# Mutating a minibinder against lumazine synthase

The target is bacterial 6,7-dimethyl-8-ribityllumazine synthase.

Target sequence: MSKSLKIAIVASRFNDLLVEKLIQSSIDTLKENNCSEESIDIFRVSGAFELPLIAKKVGESRKYDGIIALGAVIRGATPHFDYICAETTAGISRVSIDLGIPIGFGVLTCDTMNQAIERSGDGSGNKGVEATLATLEMIKTIESL

Starting binder: NEREMKKVVKKLQKLLKTQSEEAYLDLAKAIAKLTGMAEEEAKSIVDGLLYLYNTKGETEEEVVEFAVSTVKDHLRGYH

Structure prediction before any mutation:
Amino acid sequence: MSKSLKIAIVASRFNDLLVEKLIQSSIDTLKENNCSEESIDIFRVSGAFELPLIAKKVGESRKYDGIIALGAVIRGATPHFDYICAETTAGISRVSIDLGIPIGFGVLTCDTMNQAIERSGDGSGNKGVEATLATLEMIKTIESL
Amino acid sequence: NEREMKKVVKKLQKLLKTQSEEAYLDLAKAIAKLTGMAEEEAKSIVDGLLYLYNTKGETEEEVVEFAVSTVKDHLRGYH
């Protein structure tokens, strides 16, 4: 049995029905790994671009053993998609390194709506599940140092 | 925007009933007009709606809810 962990989920609202599925999958995965629902706090921001800042503020509180960043960005007609995906990824990585806190990356970056639907659905391809398990593993690895 | 959203929902319902190319294009154009997005981007959304209905087996109500949520995101989120 793991210790009781305190986990924050930071999640964007854009493509919200997809992101809601990622959130629920993350919560379900945490509960399957002995994290109670009371140990999970959820913070919503408008889009993926805001995820690095909210992750930084949440991590600076020092209340959490790990953070799970969730969102969905689907390619449109302009290079906006590429800029948002790159800045979100780099920003979250920087926060994790700077604060020394595990942050799981569960942001869908998909070329099509169909891909995003599949990556937020039931089963083994769900990005929320993947990000959550990676976060839990990182927490345990860090604890073992 | 409520009136235009009702038109989008009505066109979506027609597409789900008829599955015709005409209804597909009509819905994509309505979404593009309402949101200002490119028609090809709107078609990607419509493809997703059909995928939910035809492949994932979601109900008309669930697909309509998904469509409304998605269009509202494009009207009010980052764009």
């Amino acid at each position: 049995m793991s210790k009781s962990l305190k986990i924050a989920i930071v999640a964007s609202r854009f493509n919200d029905l997809l992101v809601e599925k990622l959130i629920q999958s993350s919560i379900d995965t945490l509960k399957e790994n002995n994290c109670s629902e009371e140990s999970i706090d959820i913070f919503r921001v408008s889009g993926a671009f805001e995820l690095p800042l909210i992750a930084k503020k949440v991590g600076e509180s020092r209340k959490y053993d790990g953070i799970i960043a969730l969102g969905a960005v689907i390619r449109g007609a302009t290079p906006h998609f590429d800029y948002i995906c790159a800045e979100t990824t780099a920003g979250i990585s920087r926060v994790s390194i700077d604060l020394g806190i595990p942050i799981g990356f569960g942001v869908l970056t998909c070329d099509t709506m169909n891909q995003a639907i599949e990556r937020s659905g039931d089963g083994s391809g769900n990005k929320g599940v993947e990000a959550t398990l990676a976060t839990l593993e990182m927490i345990k690895t860090i604890e073992s140092l | 925007n409520e009136r235009e959203m009702k038109k989008v929902v009505k066109k979506l319902q027609k597409l789900l009933k008829t599955q015709s190319e005409e209804a597909y294009l009509d819905l994509a154009k309505a979404i593009a007009k309402l949101t200002g997005m490119a028609e090809e981007e709107a078609k990607s959304i419509v493809d997703g709606l059909l995928y939910l209905y035809n492949t994932k087996g979601e109900t008309e109500e669930e697909v309509v809810e998904f469509a409304v949520s998605t269009v509202k995101d494009h009207l009010r989120g980052y764009h």

Nothing here is measured: every structure and outcome is a computed prediction.

## D73E

Binder Asp73 rests against target Phe14 and hydrogen-bonds to the backbone of Asn15 and Asp16. Should I expect D73E to leave binding intact, or change it?

Expect it to stay about the same. Glu73 keeps these contacts and also packs against Asn15, so a longer carboxylate apparently serves too. Asp73 stays.

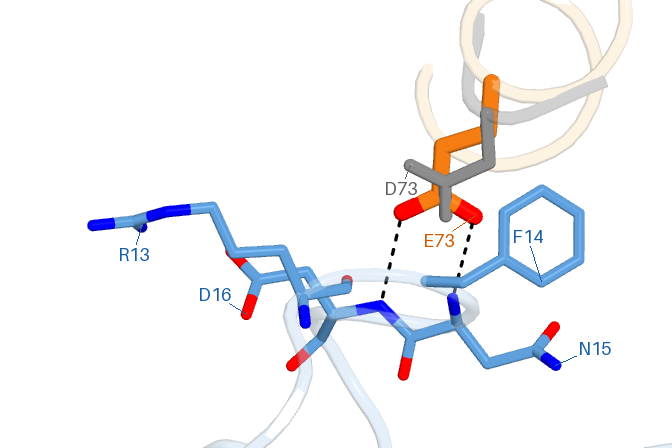
D73E beside target Phe14, Asn15 and Asp16, with the old side chain gray, the new one orange and the target's residues blue. Each close-up shows one of several predicted models, with close polar atoms joined by dashes; the text counts only contacts that most of the models share.

## H79Q

His79, the binder's last residue, has no stable target contact. Would H79Q tighten or loosen the predicted grip?

Tighten it, and the mutation is kept. Gln79 has no stable contact either at this stage, and binder Asp73 loses its bond to target Asp16, so the contacts leave the gain unexplained.

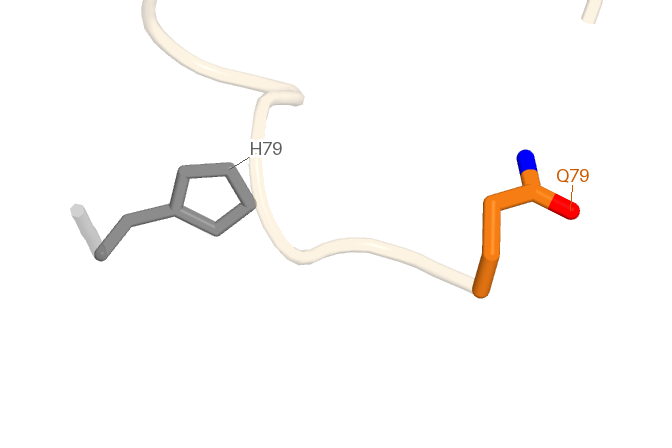
H79Q, with the old binder overlaid on the new pose and no target residue close enough to draw.

## H74L+R76Y

Binder His74 lies against target Phe14, while binder Arg76 makes no lasting contact. Does H74L+R76Y improve predicted recognition of the target?

No, it worsens, and both are dropped. Leu74 only grazes Phe14, and Tyr76 finds no steady partner. Lost ring packing may be responsible, but neither mutation is tested alone.

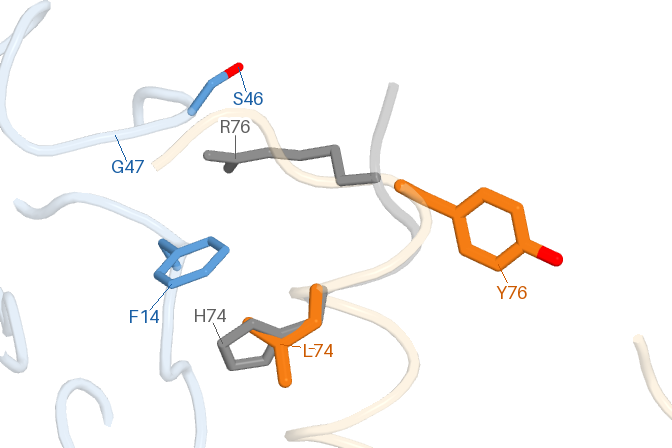
H74L+R76Y with target Phe14, Ser46 and Gly47.

## E65M+F66V

In binder helix 4, Glu65 brushes target Leu17, and Phe66 covers target Leu17, Leu18 and Met113. I need to match the best design so far. Does E65M+F66V clear that bar?

No, its predicted binding falls far short, and it is discarded. Met65 still just brushes Leu17, while Val66 reaches only Leu17. Valine seems too small for this hydrophobic patch, though the pair's effects are not separated.

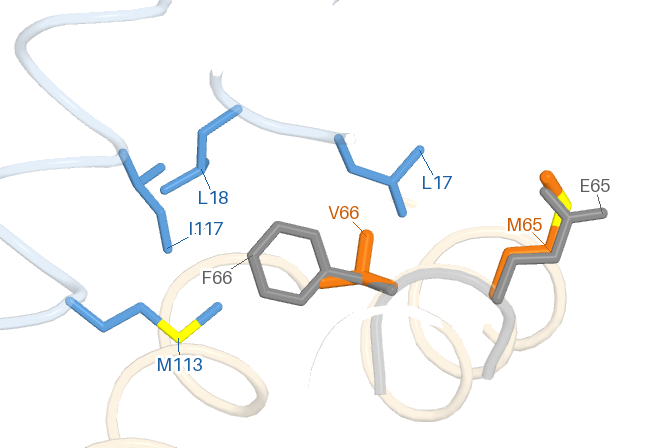
E65M+F66V with target Leu17, Leu18, Met113 and Ile117.

## Y51L

Tyr51, in binder helix 3, contacts target Asn114, Ile117 and Glu118, hydrogen-bonding to the last. Should I expect Y51L to preserve binding, or change it?

Expect a change for the better; Leu51 is carried forward. It keeps Asn114 and Ile117 and gives up Glu118, suggesting that a compact nonpolar fit matters more here than the hydrogen bond.

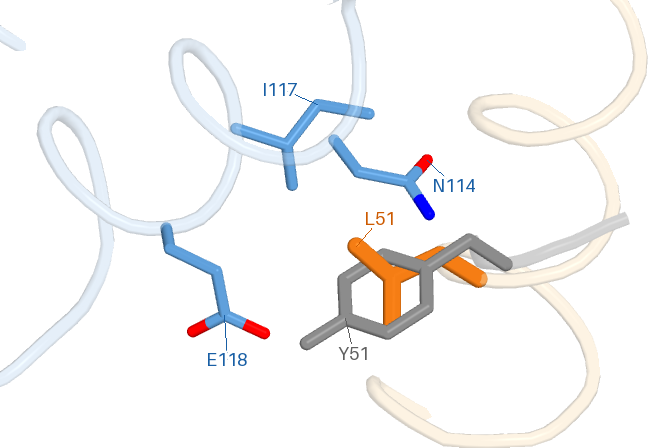
Y51L with target Asn114, Ile117 and Glu118.

## S44D+K72N

Ser44, in binder helix 3, hydrogen-bonds to the backbone of target Met113; Lys72, in helix 4, has no stable contact. Would S44D+K72N tighten or loosen the modelled grip?

Tighten it, so both are kept. Asp44 retains the bond and adds packing against target Thr112 and Met113, while Asn72 stays unengaged. That packing may help, but neither mutation can be credited separately.

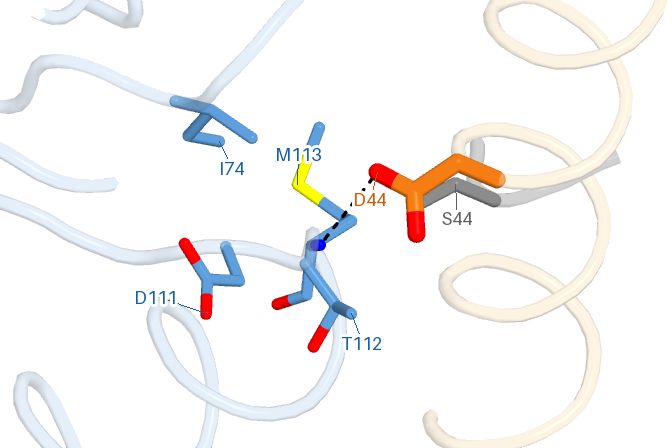
S44D with target Asp111, Thr112 and Met113.

## Y78F

Tyr78, in the binder's tail, skims target Phe14, Ser46 and Gly47. Does Y78F improve predicted recognition?

No, it is essentially unaffected, and Tyr78 stays. Phe78 settles against Ser46; the hydroxyl appears to matter little.

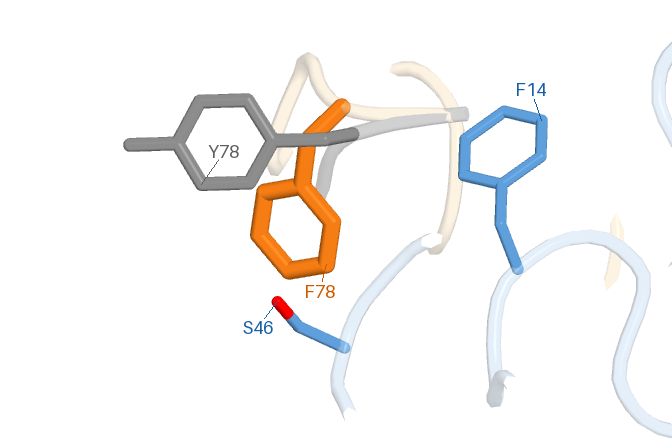
Y78F with target Phe14 and Ser46.

## L51Y+Q79H

Binder Leu51 touches target Asn114 and Ile117. In the best design so far, Gln79 now lies against target Phe14 and Val73, hydrogen-bonds to Ile74's backbone, and bonds backbone to backbone with Ala48. Is L51Y+Q79H at least as good?

No, it is predicted to bind less well and is dropped. Tyr51 regains target Glu118 and binder Tyr78 picks up target Arg13, but His79 keeps only the Ala48 bond. Both reversions may contribute, since each undoes an earlier gain.

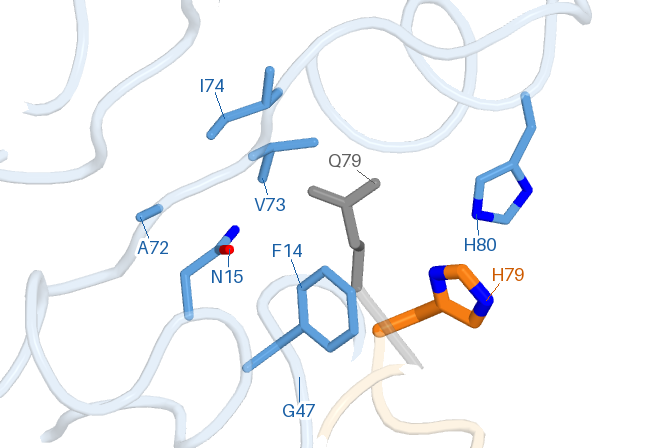
Q79H with target Phe14, Val73 and Ile74.

## Q79H

This round changes only binder Gln79, which engages target Phe14, Ala48, Val73 and Ile74. Should I expect Q79H to leave binding intact, or change it?

Expect it to worsen, so Gln79 stays. His79 holds no contact consistently, perhaps because a rigid ring cannot fit where glutamine's flexible amide does.

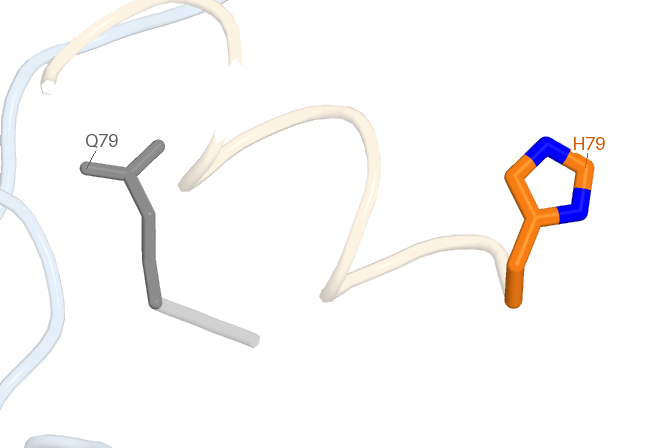
Q79H, with the old binder overlaid on the new pose and no target residue within drawing range.

## F66H

Binder Phe66 now covers target Leu17, Leu18, Met113 and Ile117. Would F66H tighten or loosen the predicted grip?

Loosen it greatly, and Phe66 remains. His66 keeps only the leucines, although binder Lys56 gains contact with Ile117. A smaller, polar ring probably suits this oily surface poorly.

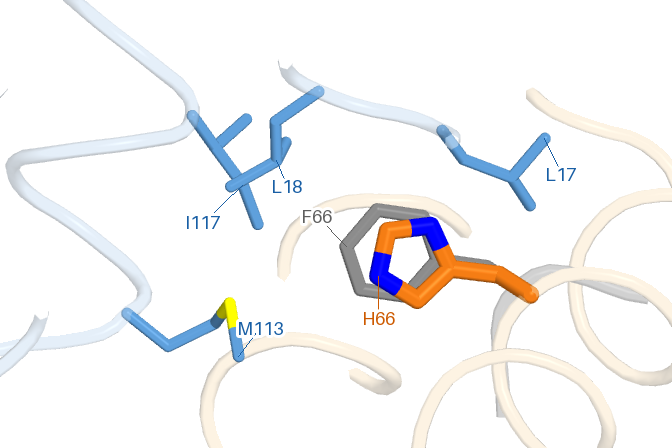
F66H with target Leu17, Leu18, Met113 and Ile117.

## Q79Y

Binder Gln79 combines packing with bonds to the target backbone at Ala48 and Ile74. Does Q79Y improve computed recognition?

No, it worsens, and the mutation is dropped. Tyr79 leans on target Phe14 and His80 without either bond, and binder Phe66 loses target Ile117. Aromatic packing seems a poor substitute for those interactions.

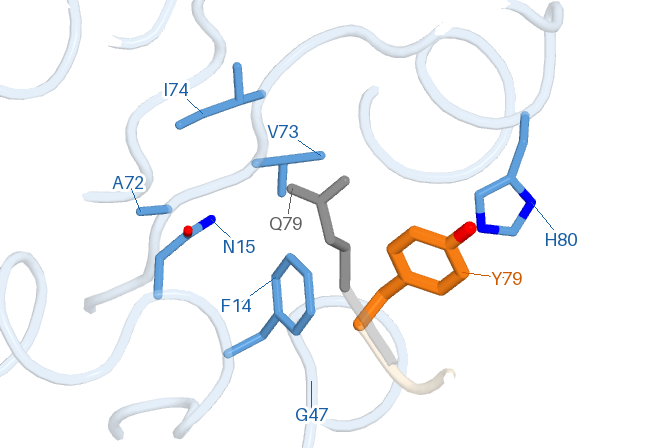
Q79Y with target Phe14, Val73, Ile74 and His80.

## D73V

Binder Asp73 touches target Phe14 and again bonds to the backbone of both Asn15 and Asp16. I need to equal the best design so far. Does D73V manage that?

No, predicted binding falls far short, so Asp73 stays. Val73 keeps Phe14 but loses both bonds, and binder Phe66 loses target Ile117. Given that glutamate is tolerated, this position probably needs an acceptor for backbone NH groups.

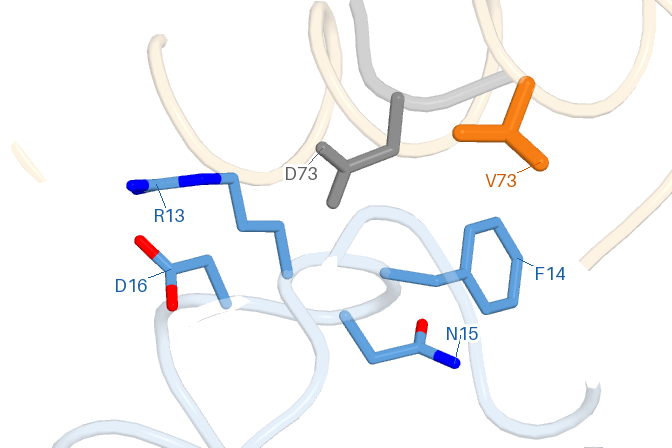
D73V with target Phe14, Asn15 and Asp16.

## L52E+Q79Y

Leu52, in binder helix 3, rests on target Ile117, while binder Gln79 engages target Phe14, Ala48, Val73 and Ile74. Should I expect L52E+Q79Y to preserve binding, or change it?

Expect it to become much worse; the pair is rejected. The binder cannot be placed reliably, so its contacts are unknown. Q79Y alone costs less, suggesting that a charge beside Ile117 adds harm.

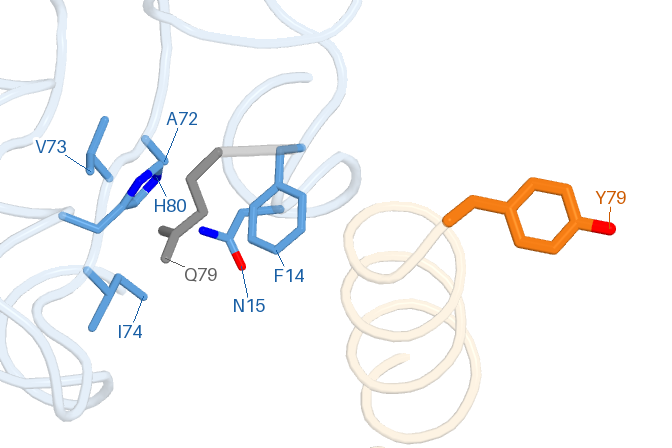
Q79Y, overlaid on the earlier design's pose, with target Phe14, Val73 and Ile74.

## D44F

Binder Asp44 sits against target Thr112 and Met113, bonding to the latter's backbone. Would D44F tighten or loosen the predicted grip?

Loosen it sharply, and Asp44 stays. No dependable bound arrangement emerges. Serine and aspartate are small and polar, whereas phenylalanine's side chain cannot make their hydrogen bond and may crowd the site.

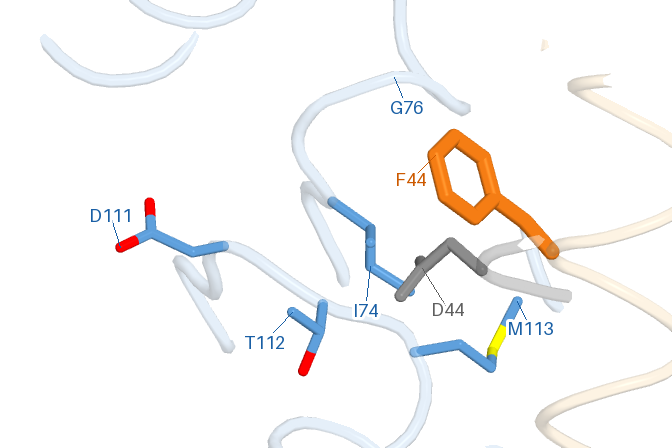
D44F with target Ile74, Thr112 and Met113.

## E65L

Binder Glu65 only grazes target Leu17. Does E65L improve predicted recognition?

No, it is about unchanged, and Glu65 remains. Leu65 touches Leu17 just as lightly, so this position is probably too peripheral to reward hydrophobicity.

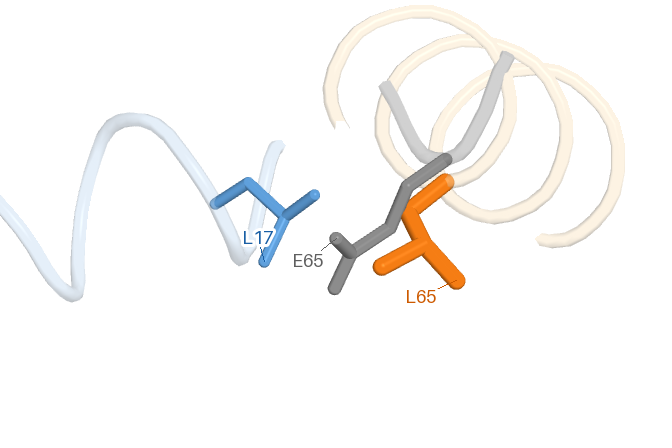
E65L with target Leu17.

## G77M

Gly77, in the binder's tail, has no lasting target contact. Does G77M at least match the best design so far?

No, modelled binding falls short, so Gly77 stays. Met77 reaches target Phe14, but binder Gln79 loses its backbone bond to target Ala48. Glycine's flexibility may help seat the tail.

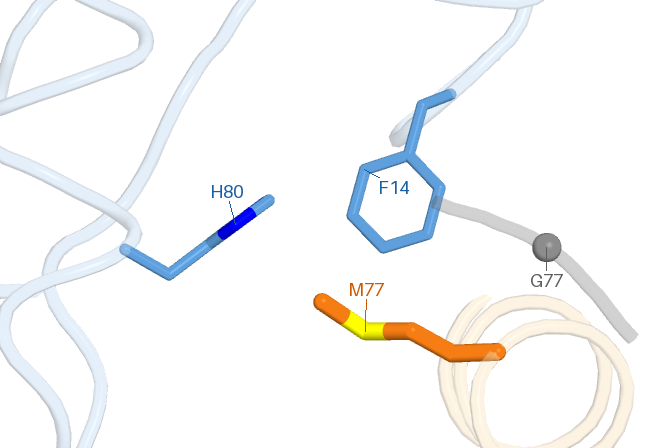
G77M with target Phe14 and His80, the old binder overlaid on the new pose.

## Q79L

Binder Gln79 nestles against target Phe14 and Val73, with bonds to Ala48 and Ile74. Should I expect Q79L to leave binding intact, or change it?

Expect a large change for the worse; Gln79 is retained. Leu79 merely brushes target His80. Leucine is similar in size, which points to the missing amide as the likely cause.

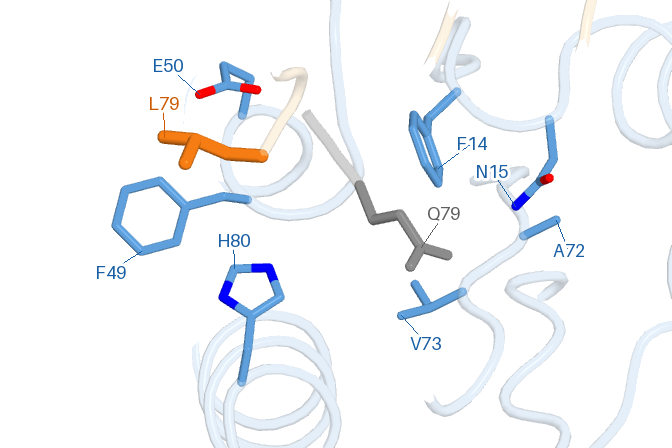
Q79L with target Phe14, Val73 and His80.

## L51W+L52A

Binder Leu51 and Leu52 share target Ile117, and Leu51 also meets target Asn114. Would L51W+L52A tighten or loosen the computed grip?

Loosen it greatly, and both are dropped. The binder's placement becomes uncertain. Tryptophan may be too bulky or alanine too small; this round cannot tell which.

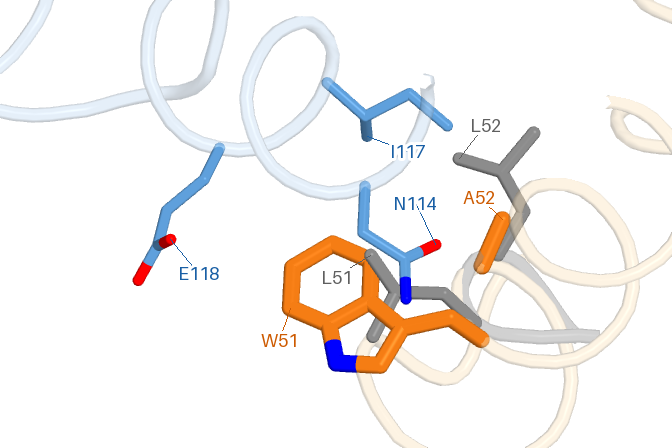
L51W+L52A with target Asn114, Ile117 and Glu118.

## S44D+Y51L+K72N+H79Q

The best design overall carries these four mutations. Its interface is modelled with confidence, and it is predicted to bind far better than the start.

Final binder: NEREMKKVVKKLQKLLKTQSEEAYLDLAKAIAKLTGMAEEEAKDIVDGLLLLYNTKGETEEEVVEFAVSTVNDHLRGYQ

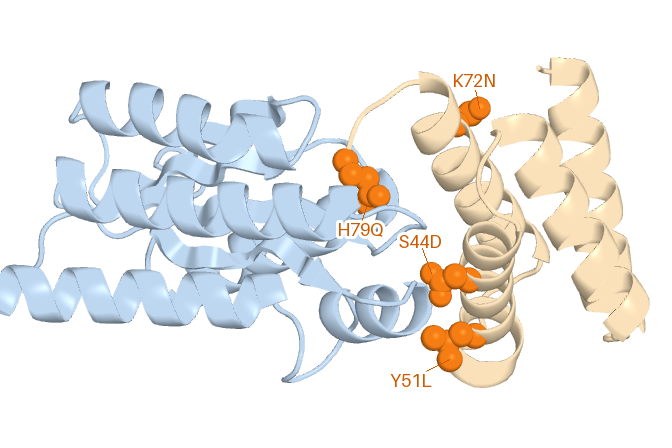
The final complex, with the target pale blue, the binder pale orange and side chains that differ from the start as orange spheres.

The predictions favor a binder that covers the target's hydrophobic patch and hydrogen-bonds to the backbone nearby. For the patch, they favor a large nonpolar ring at binder position 66, over target Leu17, Leu18, Met113 and Ile117, and leucines at 51 and 52 against Ile117. For the backbone, they favor a carboxylate at 73 facing target Asn15 and Asp16, a small polar residue such as aspartate at 44 facing Met113, and glutamine at 79 reaching Ala48 and Ile74.

Binder Gly77 and, less certainly, His74 appear worth keeping, while 65 and 78 tolerate the single mutations tried. The predictions disfavor a smaller or polar residue at 66, nonpolar replacements at 44 or 73, and histidine, tyrosine or leucine at 79. Paired mutations also caution against tryptophan at 51 and against charging or shortening Leu52.